# Antibody Fv variants against a Vibrio TUDOR domain protein

The target is the hypervirulence associated protein TUDOR domain-containing protein from Vibrio, possibly a single domain of it.

Target sequence: MKTKRKAEDFKVDQKVSWTSQARGAVTKKSGKVVAIKPVGITSSAYAKANFPNHAKMFDGHLDSRKVTLLVEVPNGNAKPKLYLPYPSTLKDED

Starting Fv: VH: QVQLVQSGAEVKKPGSSVKVSCKASGGTFRDFAIHWVRQAPGQGLEWMGGIIVSSGTTDYNQRFKGRVTITADESTSTAYMELSSLRSEDTAVYYCARTLAMDAPHDGLRYWGQGTLVTVSS VL: DIVMTQTPLSLSVTPGQPASISCRSSQSLVNSRGASLLHWYLQKPGQSPQLLIYFAYAQLDGVPDRFSGSGSGTDFTLKISRVEAEDVGVYYCMQSLQTPATFGQGTKLEIK

Predicted starting complex, target first:
Amino acid sequence: MKTKRKAEDFKVDQKVSWTSQARGAVTKKSGKVVAIKPVGITSSAYAKANFPNHAKMFDGHLDSRKVTLLVEVPNGNAKPKLYLPYPSTLKDED
Amino acid sequence: QVQLVQSGAEVKKPGSSVKVSCKASGGTFRDFAIHWVRQAPGQGLEWMGGIIVSSGTTDYNQRFKGRVTITADESTSTAYMELSSLRSEDTAVYYCARTLAMDAPHDGLRYWGQGTLVTVSS
Amino acid sequence: DIVMTQTPLSLSVTPGQPASISCRSSQSLVNSRGASLLHWYLQKPGQSPQLLIYFAYAQLDGVPDRFSGSGSGTDFTLKISRVEAEDVGVYYCMQSLQTPATFGQGTKLEIK
């Protein structure tokens, strides 16, 4: 049985991708790990402090007791997007 | 719980060197940065330098003109700061501190050691 | 080097009253992502410094809500809404944007 990767298994600047599905369409997202949020602060507070000019593509990730990944996805000429994907859904990219 | 425990107080003569250790426990060591900050008696805080543990990459306050060497030993979860050519002005409490986030050398200093008094006198 | 200037250098406060400490930097502390790399520490008598406010605004677990940070660019403020006896000590601001990291001179808070 393979062990699922945890947030701590990633590095800042590591390129990653994942897929999501809505209304039958599969969308691939590709981005870069920009932070590995430590315990002791909520994901919302950490992201607001470190990435004030990113569009936050999450809610409900407030648990200060968990380590979480922050992944940046380019957004054309608009504010880059910031996601909190589960580490187990990520694939490594070059 | 993350703790940083430093080596004990030292009394040194001018011109000698001191090496202070900082042992981390209660968390992952290798992915963080360790910084060294000193405080002369009755004075404020002065940043000396830091190390990214996993890569060994160091950065130093040029005020010390190469007198400071910072190293880390991943296998023992211990960082070291060596200050050479000691002067009476180097009498201070020396602190080690660890960053809050991983892979974040330009970060706030979340965990601090208890401090090590180094006294330089003839 | 970025110079950090704190005012006042000393503050005497009646318990239950607010306190405010200013920190000014010689250049902007904003990085390329718009974050302010400015942190506040408290050093209680006989203790190591402890981190109070992270990236100008953010509170950490275990830090009382009466501590708050504000500001941007070069001008930052730490506020204590109701000073308690345990708040006695020296407060430092620190910038982490550029090497060398630099601290303000400190603000000593006392109870009168």
């Amino acid at each position: 049985m393979k062990t699922k990767r945890k947030a701590e298994d990633f590095k800042v600047d590591q390129k990653v991708s994942w897929t999501s599905q809505a209304r039958g369409a599969v969308t691939k997202k590709s981005g870069k790990v920009v932070a590995i949020k430590p315990v002791g602060i909520t994901s919302s507070a950490y992201a607001k402090a470190n990435f004030p000019n990113h569009a936050k593509m999450f809610d409900g990730h407030l648990d200060s007791r968990k380590v979480t990944l922050l992944v940046e996805v380019p957004n054309g000429n608009a504010k880059p997007k910031l996601y909190l994907p589960y580490p187990s859904t990520l694939k490594d990219e070059d | 719980q993350v703790q940083l425990v430093q080596s004990g107080a030292e009394v040194k003569k001018p011109g000698s060197s001191v090496k202070v250790s900082c042992k981390a426990s209660g968390g992952t060591f290798r992915d963080f940065a360790i910084h060294w900050v000193r405080q002369a008696p009755g004075q404020g805080l002065e940043w000396m330098g830091g190390i990214i543990v996993s890569s060994g990459t160091t950065d130093y306050n040029q005020r010390f003109k190469g007198r400071v060497t910072i190293t880390a030993d991943e296998s023992t979860s211990t960082a070291y700061m060596e200050l050479s050519s000691l002067r009476s002005e180097d009498t201070a409490v020396y602190y080690c501190a660890r960053t809050l986030a991983m892979d974040a050398p330009h970060d706030g200093l979340r965990y601090w050691g208890q401090g090590t008094l180094v006294t330089v006198s003839s | 080097d970025i110079v950090m200037t704190q005012t006042p250098l000393s503050l005497s406060v009646t318990p239950g009253q607010p306190a405010s400490i200013s920190c000014r930097s010689s250049q902007s502390l904003v990085n390329s992502r718009g974050a302010s790399l400015l942190h506040w520490y408290l050093q209680k008598p006989g203790q190591s410094p402890q981190l109070l406010i992270y990236f100008a605004y953010a509170q950490l677990d275990g830090v009382p809500d009466r501590f708050s940070g504000s500001g941007s660019g070069t001008d930052f403020t730490l506020k204590i809404s109701r000073v308690e006896a345990e708040d006695v000590g020296v407060y430092y601001c620190m910038q982490s944007l550029q090497t060398p990291a630099t601290f303000g001179q400190g603000t000593k808070l006392e109870i009168k």

The site combines a helix bearing Tyr46, Ala49 and Asn50, a loop from Pro38 to Ile41, and a stretch from Glu8 to Val12. Binder residues are labelled VH or VL and numbered sequentially along each chain. Every structure and binding effect here is computed rather than measured.

## 1. VL aspartate 61 to serine

VL Asp61, in CDR-L2, hydrogen-bonds to target Ser64 and lies against Gly40, bonding backbone to backbone. Serine leaves predicted binding about unchanged, so the start remains the running best.

The Ser64 bond disappears, as does packing by VH Ala101 and VL Leu60. An added hydrogen bond to the target's Gly40 backbone may compensate.

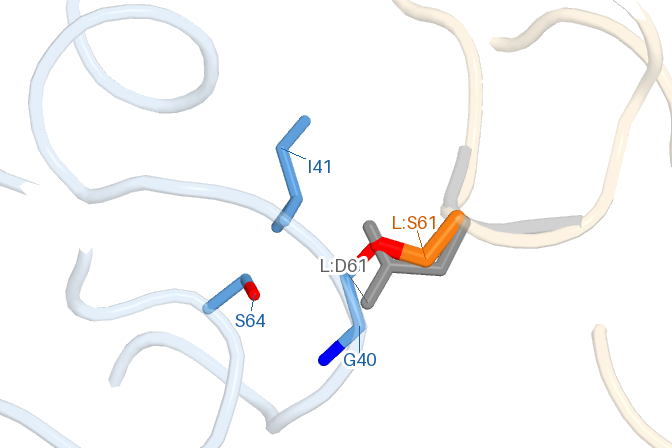
VL aspartate 61 (gray) to serine (orange), with target Gly40, Ile41 and Ser64 in blue. Here and below, any dashes link polar atoms that lie close in one sampled model; some don't hold up in repeat predictions, and the text doesn't count them.

## 2. VH leucine 100 to proline

VH Leu100, in CDR-H3, rests on target Pro38. The mutation is predicted to weaken binding greatly and is dropped.

No reliable pose emerges. Proline restricts the backbone and might distort the loop.

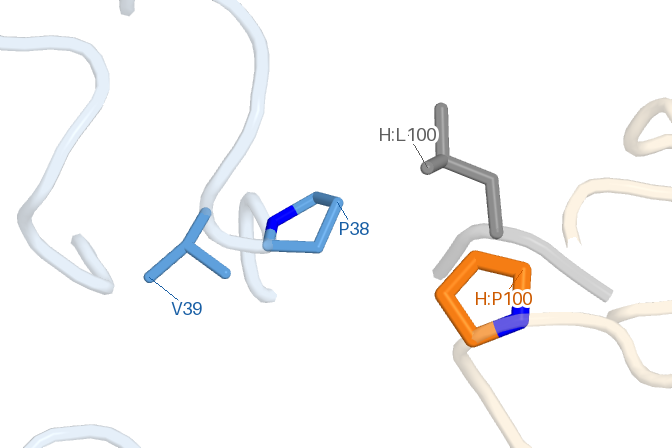
VH leucine 100 to proline, overlaid on the earlier pose beside target Pro38 and Val39.

## 3. VH arginine 30 to aspartate

VH Arg30, in CDR-H1, sits near the similarly charged target Lys11. Reversing its charge is predicted to weaken binding, so arginine stays.

Aspartate finds no stable partner, so removing an apparent repulsion does not produce a salt bridge. The contacts do not explain the loss itself.

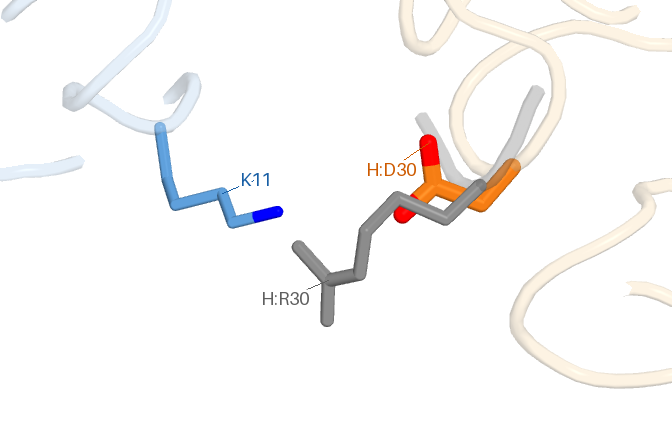
VH arginine 30 to aspartate, with target Lys11.

## 4. VL tyrosine 57 to tryptophan and alanine 58 to valine

In CDR-L2, VL Tyr57 has no lasting target contact, while VL Ala58 grazes target Ile41, Ala45 and Ala49. Together the mutations are predicted to strengthen binding, and both enter the running best.

Tryptophan lies across target Ala45, Lys48 and Ala49, and valine meets Ile41, although VH Ala101 leaves target Tyr46. Broader nonpolar coverage probably helps, but neither mutation can be credited alone.

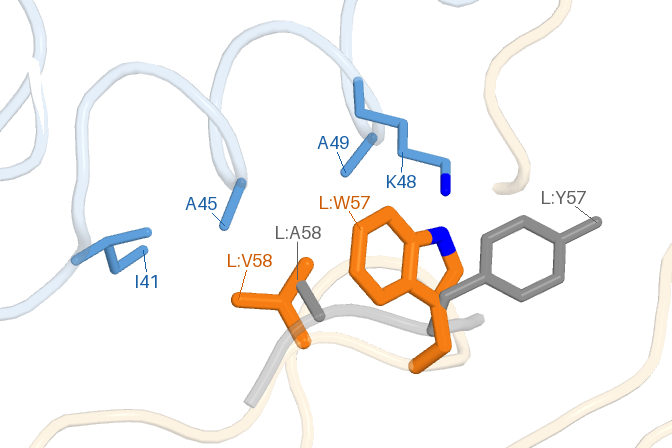
VL tyrosine 57 to tryptophan and alanine 58 to valine, with target Ile41, Ala45, Lys48 and Ala49.

## 5. VL glycine 34 to phenylalanine

VL Gly34, in CDR-L1, brushes target Pro52 and Asn53. Predicted binding weakens sharply, and glycine is kept.

The variant cannot be placed with confidence. The ring may lack room, or the loop may need backbone angles that favor glycine.

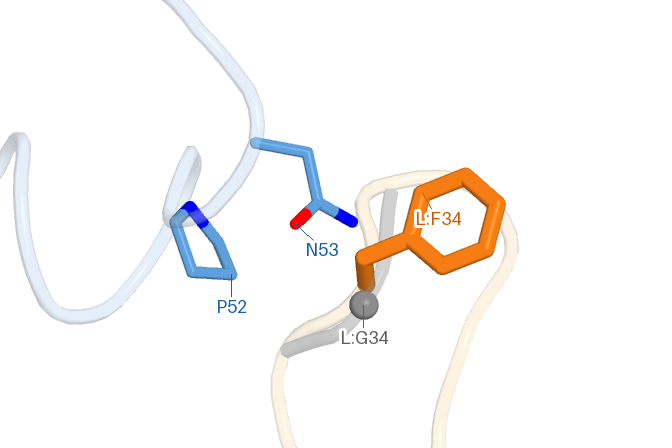
VL glycine 34 to phenylalanine, overlaid on the earlier pose beside target Pro52 and Asn53.

## 6. VL alanine 35 to tyrosine and aspartate 61 to tyrosine

VL Ala35, in CDR-L1, touches target Asn50, while VL Asp61 engages target Gly40 and Ser64. The pair is predicted to weaken binding greatly and is discarded.

The resulting pose is uncertain. Crowding by either ring is plausible, but their effects cannot be separated.

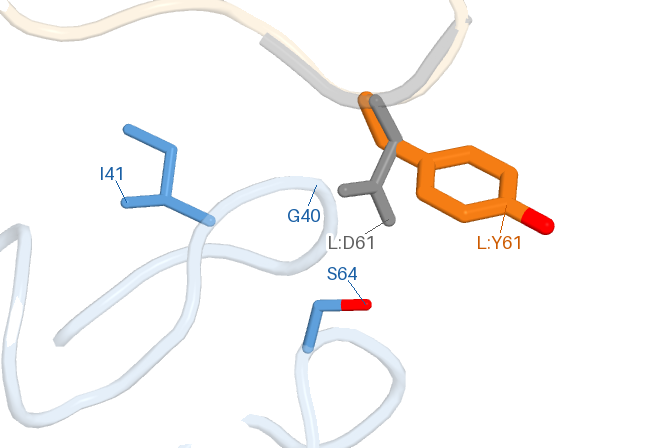
VL aspartate 61 to tyrosine, overlaid on the earlier pose beside target Gly40, Ile41 and Ser64.

## 7. VL phenylalanine 55 to threonine

VL Phe55, in CDR-L2, leans on target Ala49 and Asn50. Threonine is predicted to strengthen binding and joins the running best.

Only the Ala49 contact remains, so added packing does not explain the gain. A smaller side chain may fit more easily against the helix, which VL Trp57 also covers.

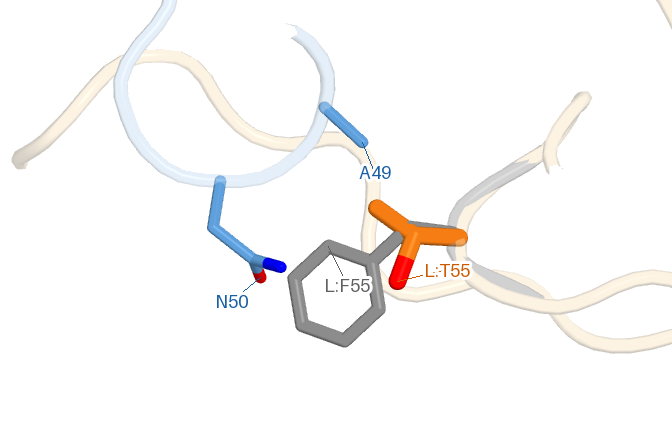
VL phenylalanine 55 to threonine, with target Ala49 and Asn50.

## 8. VH aspartate 31 to asparagine and VL valine 58 to tryptophan

VH Asp31, in CDR-H1, forms a salt bridge with target Lys11, and VL Val58 now touches target Ile41 and Ala45. A large weakening of binding is predicted, and neither mutation is kept.

Asparagine loses the bridge and only skims target Glu8. Tryptophan retains valine's partners, but VL Tyr54 and Leu60 lose target Ile41, and VL Trp57 loses target Ala49. The larger ring may displace its neighbors, though the VH change could also contribute.

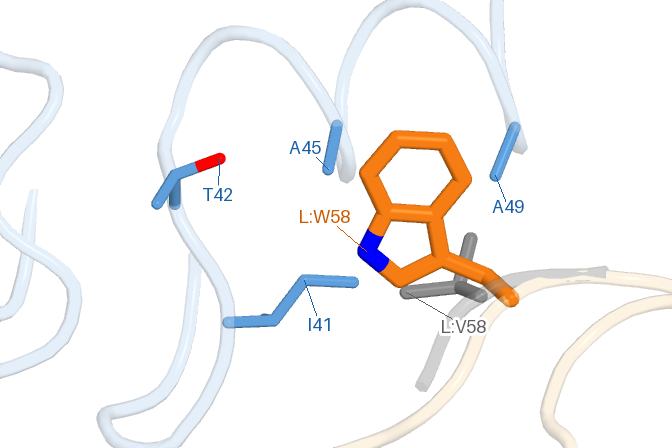
VL valine 58 to tryptophan, with target Ile41, Thr42, Ala45 and Ala49.

## 9. VH aspartate 31 to lysine

This mutation reverses the charge of VH Asp31, the salt-bridge partner of target Lys11. It is predicted to strengthen binding and is carried forward.

Lysine instead hydrogen-bonds to the backbone of target Phe10. Its reach, and perhaps attraction to nearby target Glu8, may outweigh the lost bridge. Surface salt bridges often contribute little because water competes for both charges.

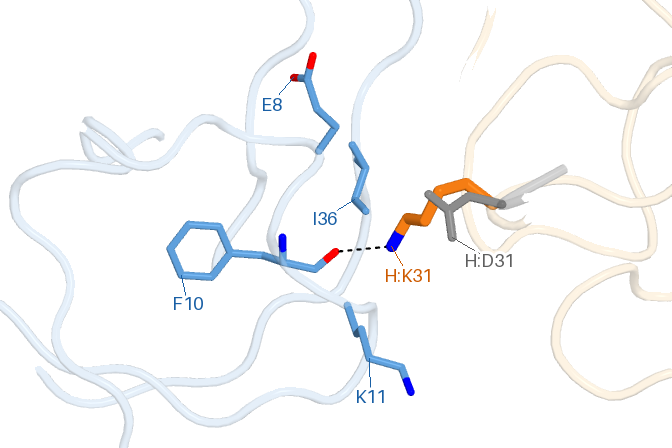
VH aspartate 31 to lysine, with target Glu8, Phe10, Lys11 and Ile36.

## 10. VL aspartate 61 to asparagine

VL Asp61 still bonds to target Gly40 and Ser64. With the neutral amide, binding is predicted to weaken, so aspartate stays.

Asparagine preserves these contacts, while VH Ala101 loses a contact with target Pro38. Charge alone is a doubtful explanation, since neutral serine is tolerated in trial 1, and the cause remains unclear.

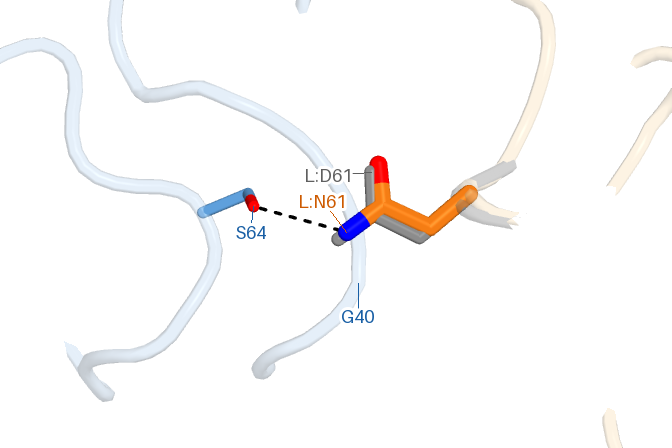
VL aspartate 61 to asparagine, with target Gly40 and Ser64.

## 11. VH methionine 102 to isoleucine

VH Met102, in CDR-H3, lies against target Glu8 and Ile36. Isoleucine is predicted to weaken binding and is set aside.

Both contacts persist. VH Asp103 gains target Lys11 and VL Arg33 gains target Val34, while VH Ala101 loses target Pro38. A branched side chain may seat the loop less comfortably than flexible methionine.

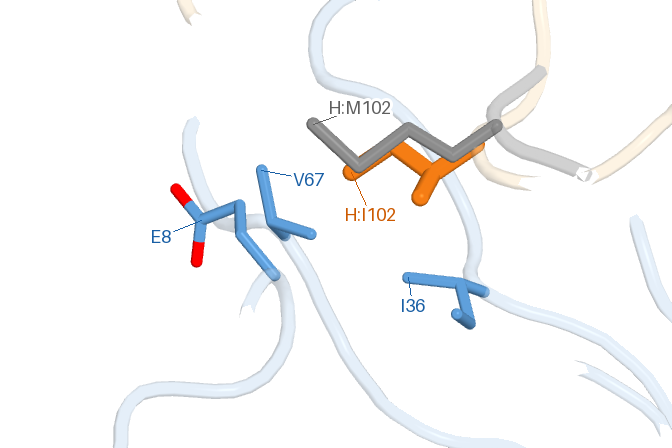
VH methionine 102 to isoleucine, with target Glu8, Ile36 and Val67.

## 12. VH leucine 100 to lysine and VL leucine 60 to glutamine

VH Leu100 covers target Pro38, and VL Leu60, in CDR-L2, covers target Ile41. Predicted binding weakens greatly, leaving the running best unchanged.

There is no dependable pose to inspect. Burying polar groups against these nonpolar residues is probably costly, though either mutation could dominate.

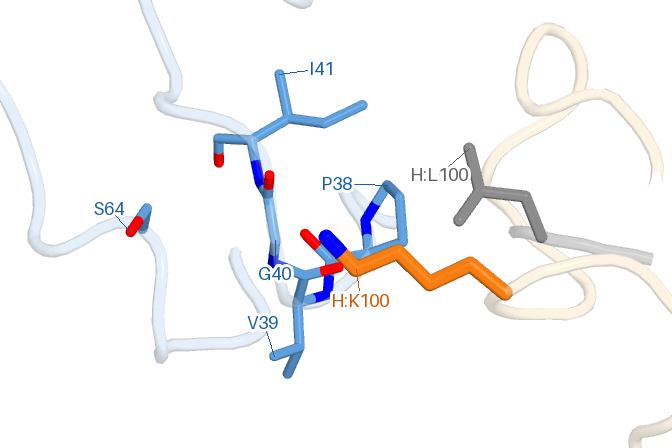
VH leucine 100 to lysine, overlaid on the earlier pose beside target Pro38 through Ile41 and Ser64.

## 13. VL alanine 35 to threonine

VL Ala35 sits against target Asn50. This modest enlargement is predicted to weaken binding severely, and alanine remains.

Threonine keeps that contact and adds hydrogen bonds to the backbones of target Ala49 and Asn50, but VL Trp57 loses target Ala45. The extra bulk may disturb packing along the helix more than the new bonds can repay.

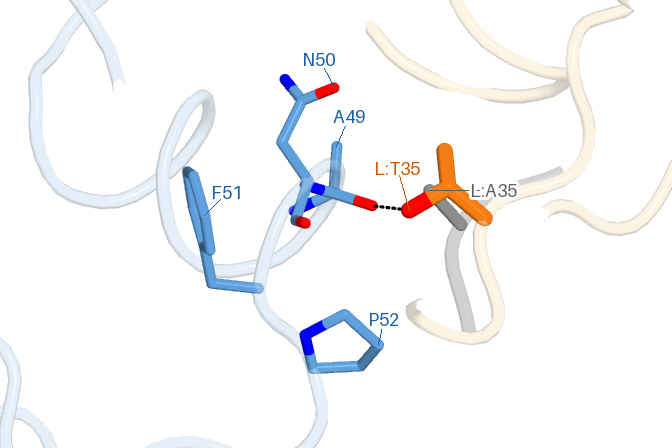
VL alanine 35 to threonine, with target Ala49 through Pro52.

## 14. VH leucine 100 to tryptophan and VL leucine 60 to phenylalanine

The leucines touching target Pro38 and Ile41 both become aromatic. The combination is predicted to weaken binding greatly and is dropped.

The model yields no trustworthy pose. Alongside trial 12, this suggests that size and shape matter as well as hydrophobicity at one or both positions.

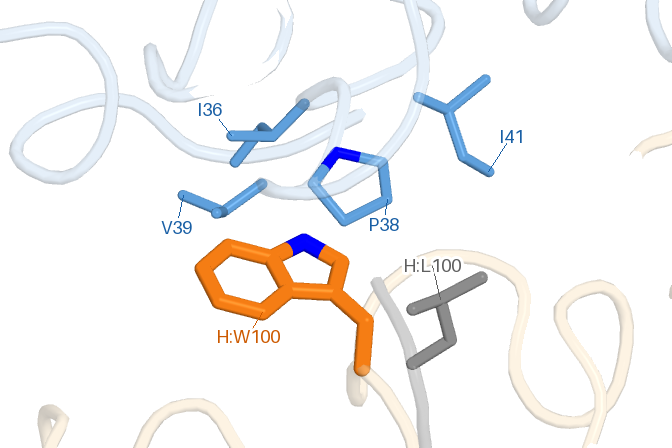
VH leucine 100 to tryptophan, overlaid on the earlier pose beside target Ile36, Pro38, Val39 and Ile41.

## 15. VL arginine 33 to tyrosine and aspartate 61 to serine

VL Arg33, in CDR-L1, rests on target Phe51, while VL Asp61 holds target Gly40 and Ser64. Binding is predicted to weaken sharply, and neither mutation is retained.

Tyrosine contacts target Phe51 and His54, serine keeps Gly40 but loses Ser64, and the Fv shifts position. Serine's neutral result in trial 1 points toward the tyrosine, although that trial uses a different background.

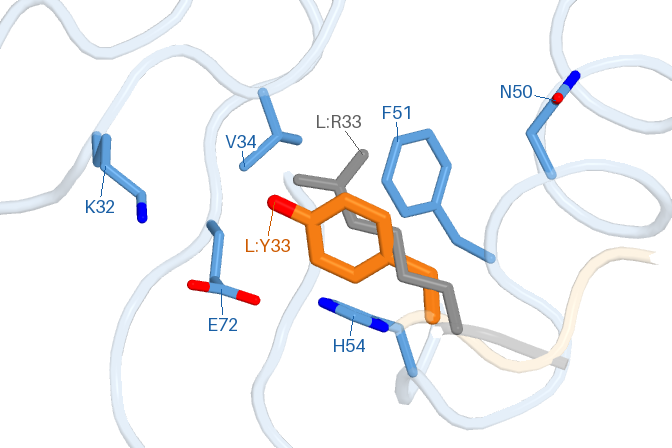
VL arginine 33 to tyrosine, with target residues including Asn50, Phe51 and His54.

## The best design and what the target favors

The overall best comes from trial 9 and is predicted to bind far more strongly than the start, with a confidently modelled interface. Its mutations give VH Lys31 and VL Thr55, Trp57 and Val58.

Final Fv: VH: QVQLVQSGAEVKKPGSSVKVSCKASGGTFRKFAIHWVRQAPGQGLEWMGGIIVSSGTTDYNQRFKGRVTITADESTSTAYMELSSLRSEDTAVYYCARTLAMDAPHDGLRYWGQGTLVTVSS VL: DIVMTQTPLSLSVTPGQPASISCRSSQSLVNSRGASLLHWYLQKPGQSPQLLIYTAWVQLDGVPDRFSGSGSGTDFTLKISRVEAEDVGVYYCMQSLQTPATFGQGTKLEIK

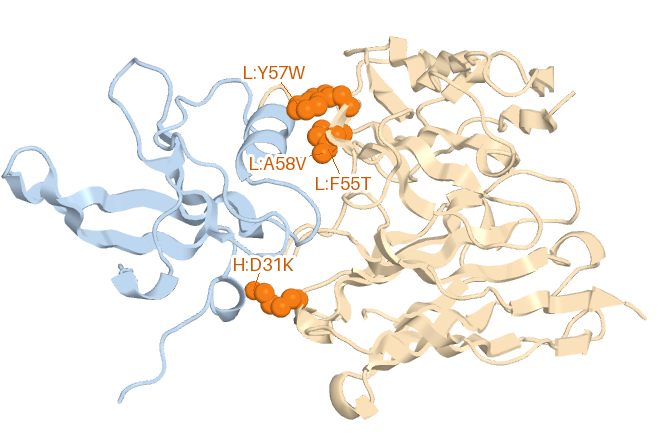
The final complex, with the target pale blue, the binder pale orange and side chains differing from the start as orange spheres.

The predictions favor closely fitted nonpolar coverage of the target's loop and helix. VH Leu100 and Ala101 cover target Pro38, while VL Val58, Leu60 and framework Tyr54 surround target Ile41. Along the helix, the preferred combination is a broad aromatic at VL 57 with compact residues at VL 55 and 58.

Near target Glu8 to Val12, they favor positive side chains over aspartate at VH 30 and 31, and flexible methionine at VH 102. VH Asp103, never varied, bonds to the target's Val12 backbone. VL 61 makes a backbone bond to target Gly40, with aspartate preferred to asparagine and serine tolerated in the starting background.

The predictions argue against enlarging VL Gly34 or Ala35 and against proline at VH 100. Less directly, paired mutations caution against polar or aromatic replacements for the two leucines, tryptophan at VL 58 and tyrosine in place of VL Arg33. At this site, fit appears to matter more than an extra contact or hydrogen bond.